Mutating an antibody Fv against a MoaD/ThiS family protein

The target is a MoaD/ThiS family protein from a Candidatus Lokiarchaeota archaeon: MIMKVEILYFADFKDITGKDREFLELKENTVEGLTSEILSKYNPLKNLIWDEEIKKLKGNISIVINDKLITDKNKGETELIDGDKVAFLLPFAGG

The starting antibody Fv, with each chain numbered sequentially, is: VH: QVQLVQSGGGLVKPGGSLRLSCAASGFTFSRNIMSWIRQAPGKGLEWVSDIDLGDGDTEYADFVKGRLTISRDNVKNSMYLHMNSLRVEDTAVYYCARGLFSLDVWGQGTLVTVSA VL: EIVMTQSPGTLSLSPGETATLSCRASQMVFGIGVAWYQQRRGQAPRLLIYGASIRDTDTPDRFRGSGSGTDFILTISRLEPEDFAVYYCQYLLNGVITFGQGTKLEIK

Predicted starting complex, target first:
């Protein structure tokens, strides 16, 4: 089954992607699966959100799923389902 | 299509009770946060309460003081506002809405009138 | 407690003009928690802008949100008759939603 999620782009994400939002089809039904899709499509996002040493999302990145803030260290393992709305938050969103 | 349909409401005397209902369709109900917003006649919007439909976690405005209770039924895809010890100042149109950072879907509103 | 102050209270303009509506927070806020709503007479509010500047799917491109820190602006270009309504800003802090008192945009 092909799963689609809506991803929202704020601040630097919008600048890099050129979009406010996007619908993406996921092969893996997790936040890390979503992360893999957007990093393959927009390589510069890697510098904002990805920790190459541990191969996980940076610890200071927060995830919002359907307006619920996810702060767990295992946030990348969080399951997504069709129709979920997801955003990544940077630590200093004062802009 | 995403939709919130409200029911309940009406005229009650001070001290009375009512239950407002908000039935949802077109989205995965238990994956969302929902809110109650009220608007007194001729006045602005005022947040009442929200609930995480998944884990049941709730938040209430200070003026509620235990008189209003939010709940959900994930089988019926419905959210409720249980209103007790109602006062004249609770007279308002009550809206249910989906979200927290942004309220992206709204019900049509339900009038509650509290009058002696 | 945080206060959201909208100005002006009432704005009288003609179709085709540009409206500028202000929302000021009593303390610093994050843009992701800032939204704008339109409420036409006799109707429920509807979302226009979220994340301070992102238009909701059905929001015409003549609506633009901007601002940061304590000051947020909704600009409505090329006013249409249906744009004459009340506008509310919203701010989210610690699970609590606060609305501004509203700006009424009325036809001159």

All structures and outcomes described here are computed predictions, not laboratory measurements.

The first trial changes heavy-chain G to F at position 99 in CDR-H3, where the glycine only grazes target D67. Predicted binding is far weaker, and the variant cannot be placed on the target with confidence. The loop probably needs glycine's small size or flexibility, and the starting design remains the current lead.

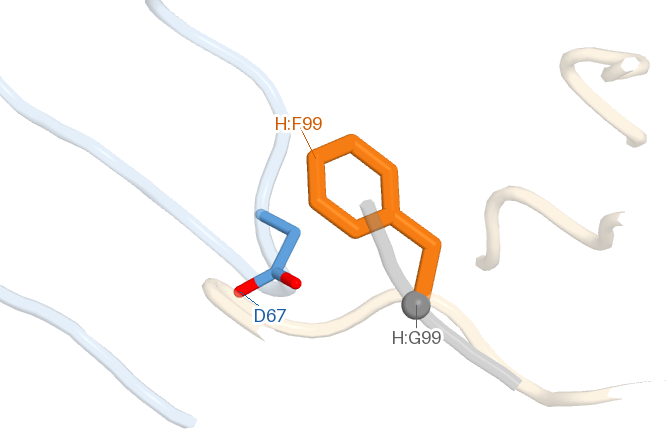
Heavy-chain G to F at position 99 is overlaid on the earlier pose near target D67, with the old residue gray, the new one orange and target residues blue. Here and below, any dashes link polar atoms that lie close in one sampled model; only those that persist from model to model count as bonds in the text.

Next comes light-chain F to N at position 30 in CDR-L1, where the phenylalanine makes no lasting contact with the target. The modelled interface improves, making this the current lead. The asparagine rests against target F92, perhaps because a smaller side chain fits more easily beside that ring.

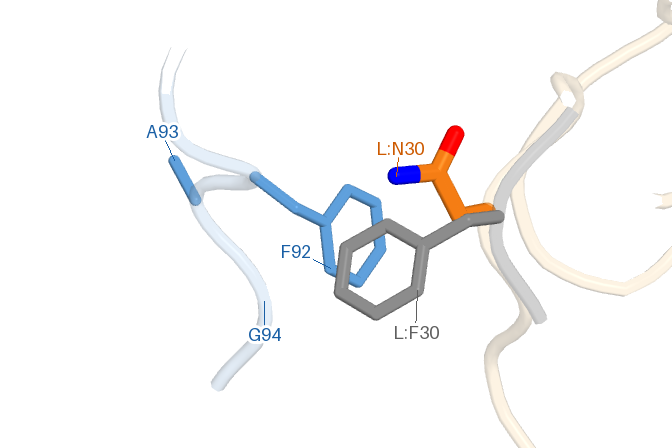
Light-chain F to N at position 30 is shown with target F92, A93 and G94.

Heavy-chain R to K at position 31 alters a CDR-H1 residue that hydrogen-bonds to target N66 and the E79 backbone, lies against I81 and forms a salt bridge with D84. Predicted affinity falls sharply. Lysine keeps all but the E79 bond, which suggests that charge alone cannot replace arginine's broad, hydrogen-bonding tip.

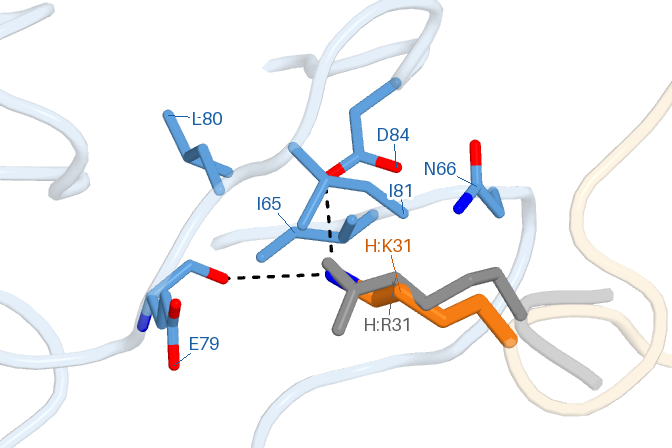
Heavy-chain R to K at position 31 is shown with target N66, E79, I81 and D84.

In CDR-H3, heavy-chain F to H at position 101 replaces a ring that presses against target V64 and D67 while its backbone bonds to D67. The variant is far inferior by the score. Histidine holds D67 but loses V64, and light-chain T57 loses its bond to target R21. A new salt bridge from heavy-chain D104 to target K85 does not compensate, so hydrophobic contact with V64 likely matters.

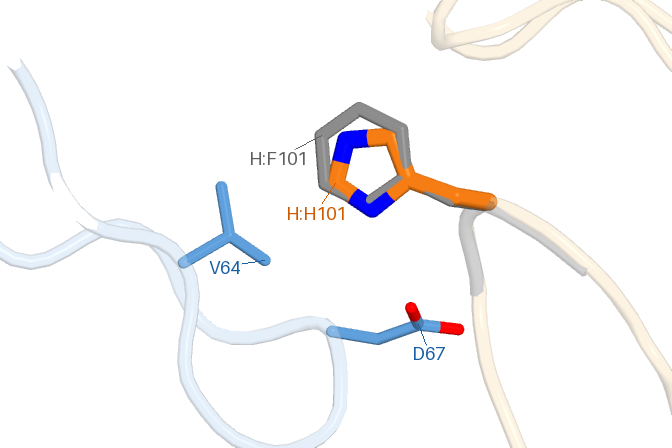
Heavy-chain F to H at position 101 appears beside target V64 and D67.

Light-chain N to Y at position 30 revisits the asparagine resting on target F92. Predicted binding is weaker, so asparagine stays. Tyrosine also contacts F92, leaving the difference unexplained, although both aromatic residues seen here fare worse than the small polar one.

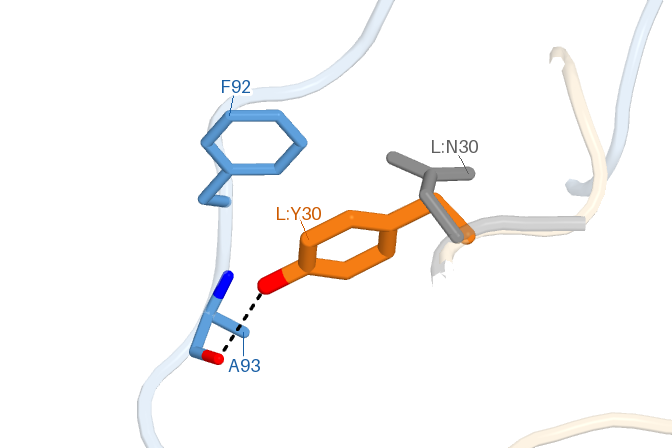
Light-chain N to Y at position 30 appears beside target F92 and A93.

Light-chain R to I at position 55 changes a CDR-L2 residue whose backbone hydrogen-bonds to target R21. Predicted affinity is essentially unchanged, and the mutation is not kept. The backbone bond survives, which probably explains the tolerance, though light-chain T57 lets go of R21.

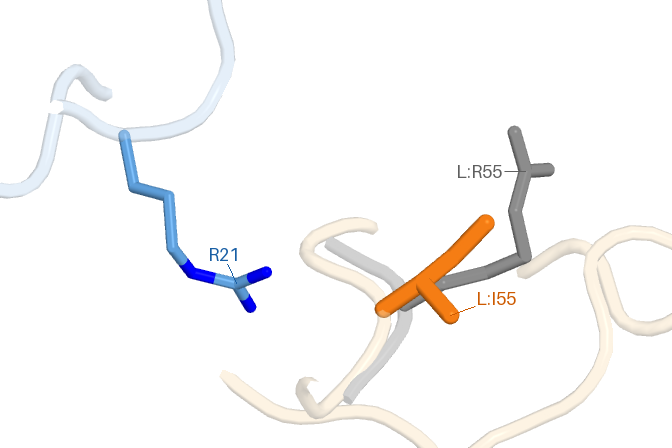
Light-chain R to I at position 55 is shown with target R21.

In CDR-H2, heavy-chain D to Q at position 52 replaces an aspartate that lies against target K68 and forms a salt bridge with it. The modelled interface deteriorates badly. Glutamine hardly reaches K68, and heavy-chain D55 loses its own salt bridge to that lysine, even as heavy-chain L53 moves into contact. The negative charge appears to hold this arrangement together.

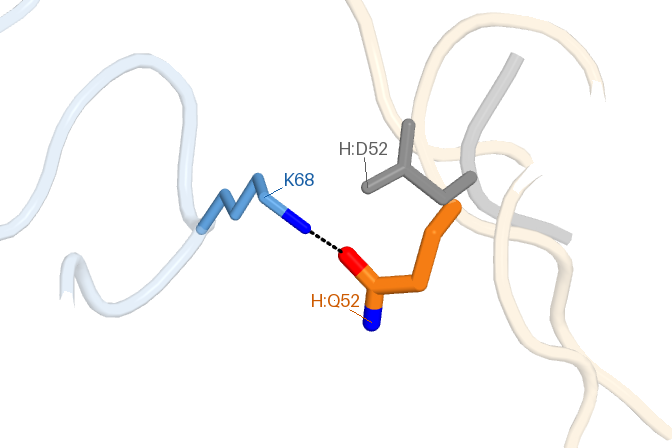
Heavy-chain D to Q at position 52 is shown with target K68.

Heavy-chain D to T at position 52 puts a short, branched residue in place of the same partner of target K68. This variant is predicted to bind far more weakly. Threonine makes no stable contact, and the heavy-chain D55 bridge disappears again. With neutral residues of different lengths both faring poorly, charge is the likely requirement.

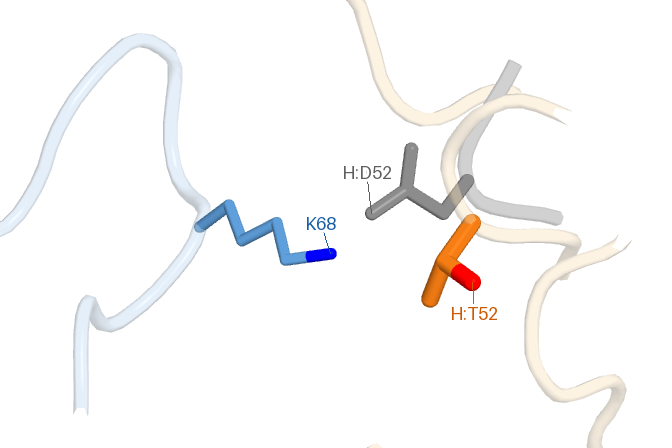
Heavy-chain D to T at position 52 is shown with target K68.

The next trial pairs heavy-chain S to D at position 102 with light-chain V to I at position 29. The serine's backbone bonds to target D67, while the valine just brushes target F92. Predicted affinity falls. The aspartate gains a salt bridge to target K85 but sits close to the negative D67 and loses the backbone bond; the isoleucine remains peripheral. Repulsion is a plausible cause, though neither mutation is tested alone.

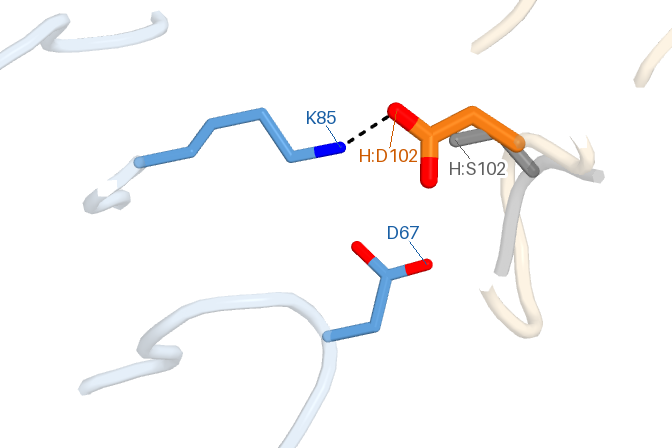
Heavy-chain S to D at position 102 appears with target D67 and K85.

Light-chain I to F at position 32 enlarges a CDR-L1 side chain that sits on target F10 and L89. Predicted binding is stronger, and the variant becomes the current lead. Phenylalanine keeps those contacts and reaches target V64 and A87, apparently covering this hydrophobic patch more fully. Elsewhere, heavy-chain S102 gains a hydrogen bond to target D67, while light-chain I54 and T57 lose target F10 and R21, respectively.

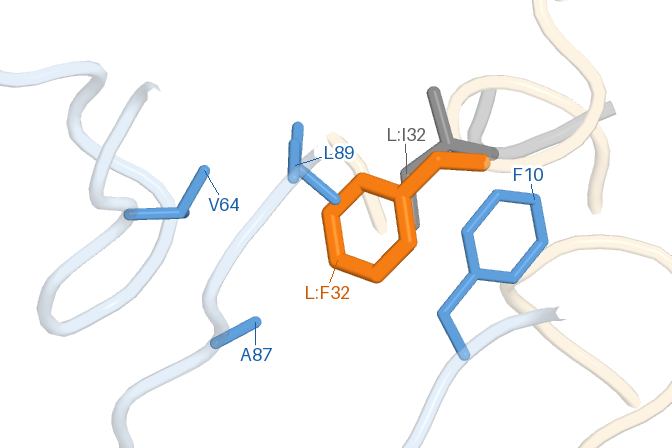
Light-chain I to F at position 32 is shown with target F10, V64, A87 and L89.

Two heavy-chain mutations follow together, I to W at position 33 and L to H at position 100. The isoleucine touches target K68, and the leucine's backbone bonds to target D67. The pair is inferior by the score. Both contacts persist and histidine adds packing against D67, but heavy-chain S102 loses hydrogen bonds to target D67 and K85. Either new ring might disturb CDR-H3.

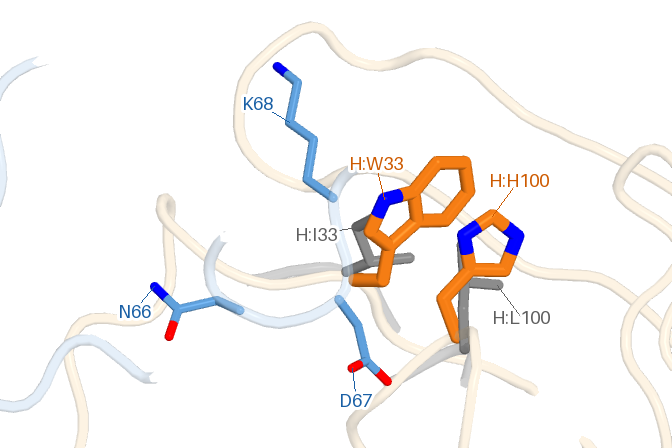
Heavy-chain I to W at position 33 and L to H at position 100 appear with target N66, D67 and K68.

Heavy-chain T to F at position 28 changes a CDR-H1 residue that only skims target I81 in the current lead. Predicted binding stays about level, so threonine is retained. The ring does settle against I81, but extra contact here seems to add little.

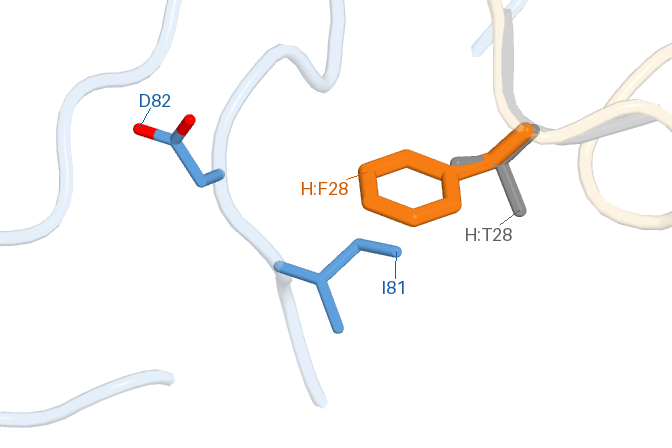
Heavy-chain T to F at position 28 is shown with target I81 and D82.

Heavy-chain R to Y at position 31 replaces the arginine that now engages target N66, I81 and D84. Predicted affinity falls steeply. Tyrosine keeps only the I81 contact, and the missing D84 salt bridge and backbone bond to N66 probably account for the drop.

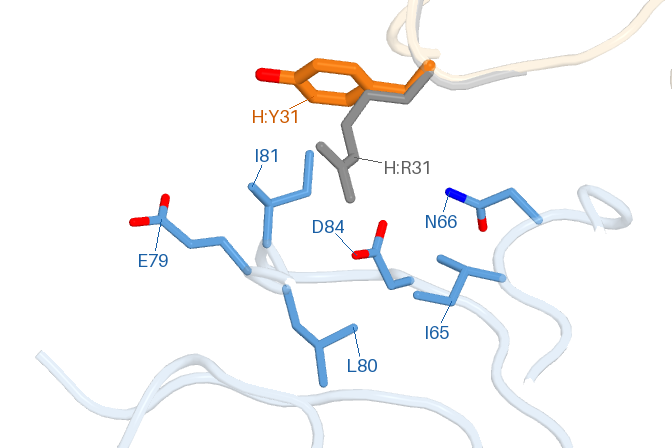
Heavy-chain R to Y at position 31 appears with target N66, I81 and D84.

In CDR-L2, light-chain S to G at position 53 removes a side chain in glancing contact with target K14 and D20. The variant is about equal by the score and is not carried forward. Glycine has no consistent target contact, suggesting that the serine contributes little.

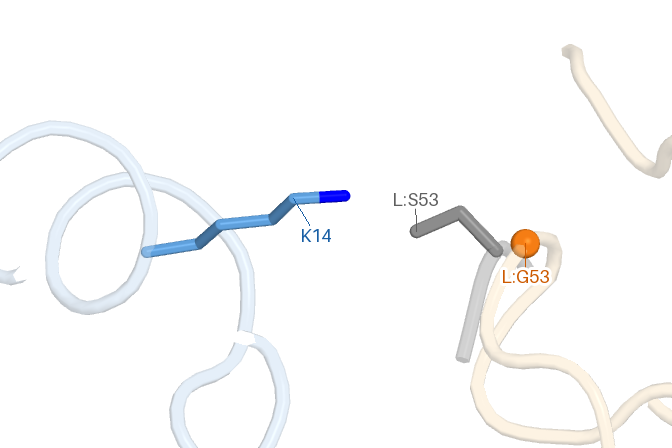
Light-chain S to G at position 53 is shown with target K14.

Heavy-chain R to F at position 31 again exchanges the partner of target N66, I81 and D84. Predicted binding is much weaker. Only the I81 contact remains, and heavy-chain D55 also loses its salt bridge to target K68. Like tyrosine, phenylalanine seems able to supply arginine's packing but not its polar interactions.

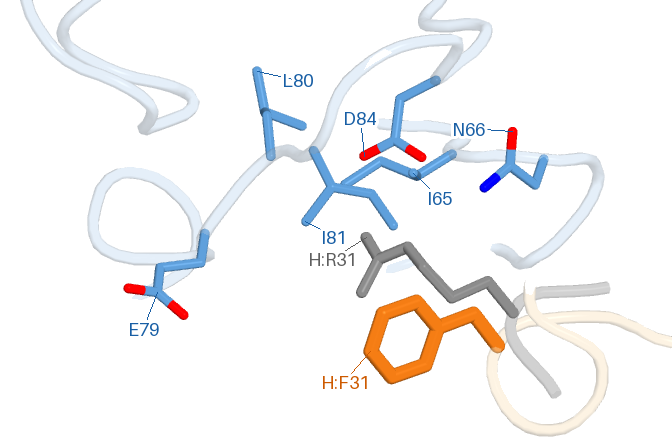
Heavy-chain R to F at position 31 appears with target N66, I81 and D84.

Heavy-chain I to L at position 33 comes with light-chain I to F at position 54. These isoleucines touch target K68 and D20, respectively. The modelled interface deteriorates. Leucine adds target D67 and phenylalanine adds target L8, Y9 and F10, yet hydrogen bonds from heavy-chain R31 to target N66 and from heavy-chain S102 to target K85 vanish. The added packing may shift the binder off these polar contacts, though the mutations' effects cannot be separated.

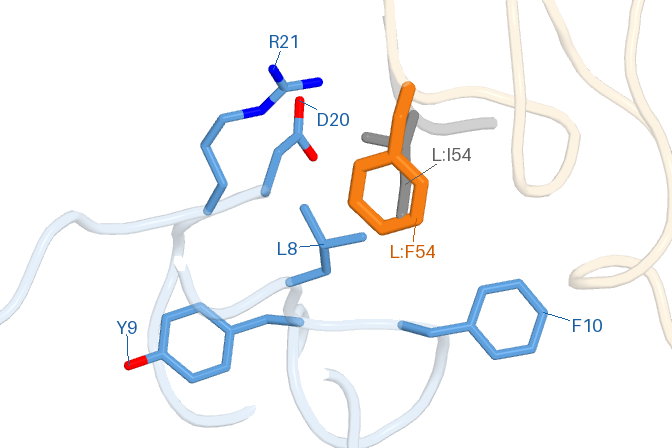
Light-chain I to F at position 54 is shown with target L8, Y9, F10 and D20.

Another trial combines heavy-chain L to W at position 53 in CDR-H2 with light-chain L to A at position 92 in CDR-L3. Neither leucine has a persistent target contact. Predicted affinity rises, and both mutations join the current lead. Tryptophan lies against target I65, N66 and K68, hydrogen-bonds to the I65 and N66 backbone, and bonds to K68 through its own backbone. Alanine stays out of contact.

Elsewhere in this variant, heavy-chain I33 reaches target D67, and light-chain M28 and F32 reach target F92 and L8, respectively, while heavy-chain S102 gives up a hydrogen bond to D67. Tryptophan's broad ring and hydrogen-bond donor plausibly suit this site, but the alanine could help indirectly, so the credit belongs to the pair.

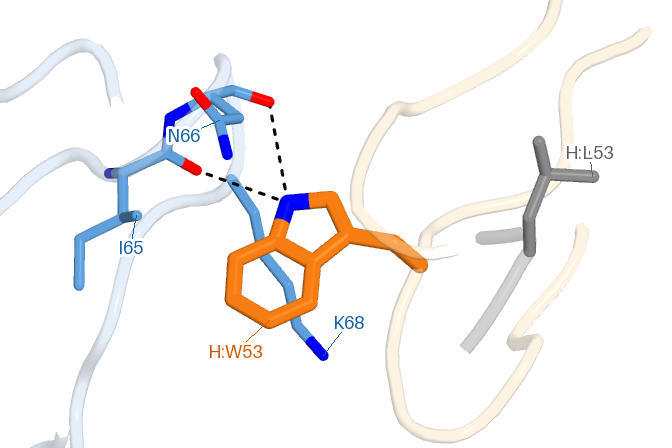
Heavy-chain L to W at position 53 is shown with target I65, N66 and K68.

The best design overall carries heavy-chain W53 and light-chain N30, F32 and A92. Its interface is modelled with confidence, and it is predicted to bind far more tightly than the starting design.

Its sequence is: VH: QVQLVQSGGGLVKPGGSLRLSCAASGFTFSRNIMSWIRQAPGKGLEWVSDIDWGDGDTEYADFVKGRLTISRDNVKNSMYLHMNSLRVEDTAVYYCARGLFSLDVWGQGTLVTVSA VL: EIVMTQSPGTLSLSPGETATLSCRASQMVNGFGVAWYQQRRGQAPRLLIYGASIRDTDTPDRFRGSGSGTDFILTISRLEPEDFAVYYCQYALNGVITFGQGTKLEIK

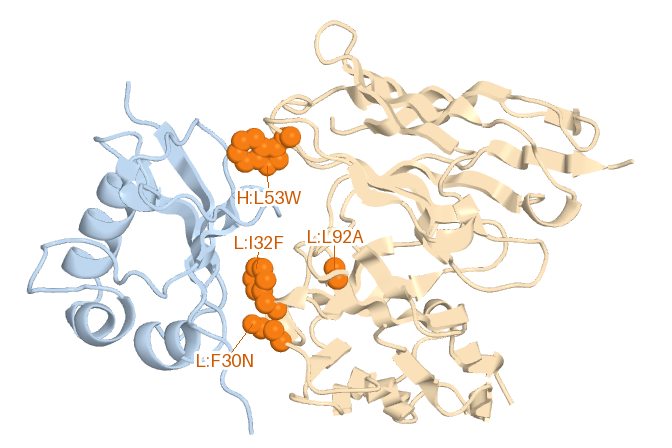
The whole final complex shows the target in pale blue and the binder in pale orange, with the mutated side chains as orange spheres.

The predictions favor a binder that meets this target's charged loops with specific heavy-chain residues: R31 at target D84, and the negative D52 and D55 at target K68. In CDR-H3 they favor a small G99, a hydrophobic F101 against target V64, and backbone bonds from positions 100 to 102 to target D67. They also favor an aromatic light-chain F32 on the hydrophobic patch around target F10 and L89, and a small polar light-chain N30 beside target F92. Heavy-chain W53 along target I65, N66 and K68 is favored in combination with light-chain A92.

The predictions argue against neutralizing heavy-chain position 52, crowding position 99, making position 101 polar, or replacing R31, even with lysine. They probably also disfavor a negative charge beside target D67. Added bulk looks most useful where it extends the packing while leaving the binder's main polar anchors in place.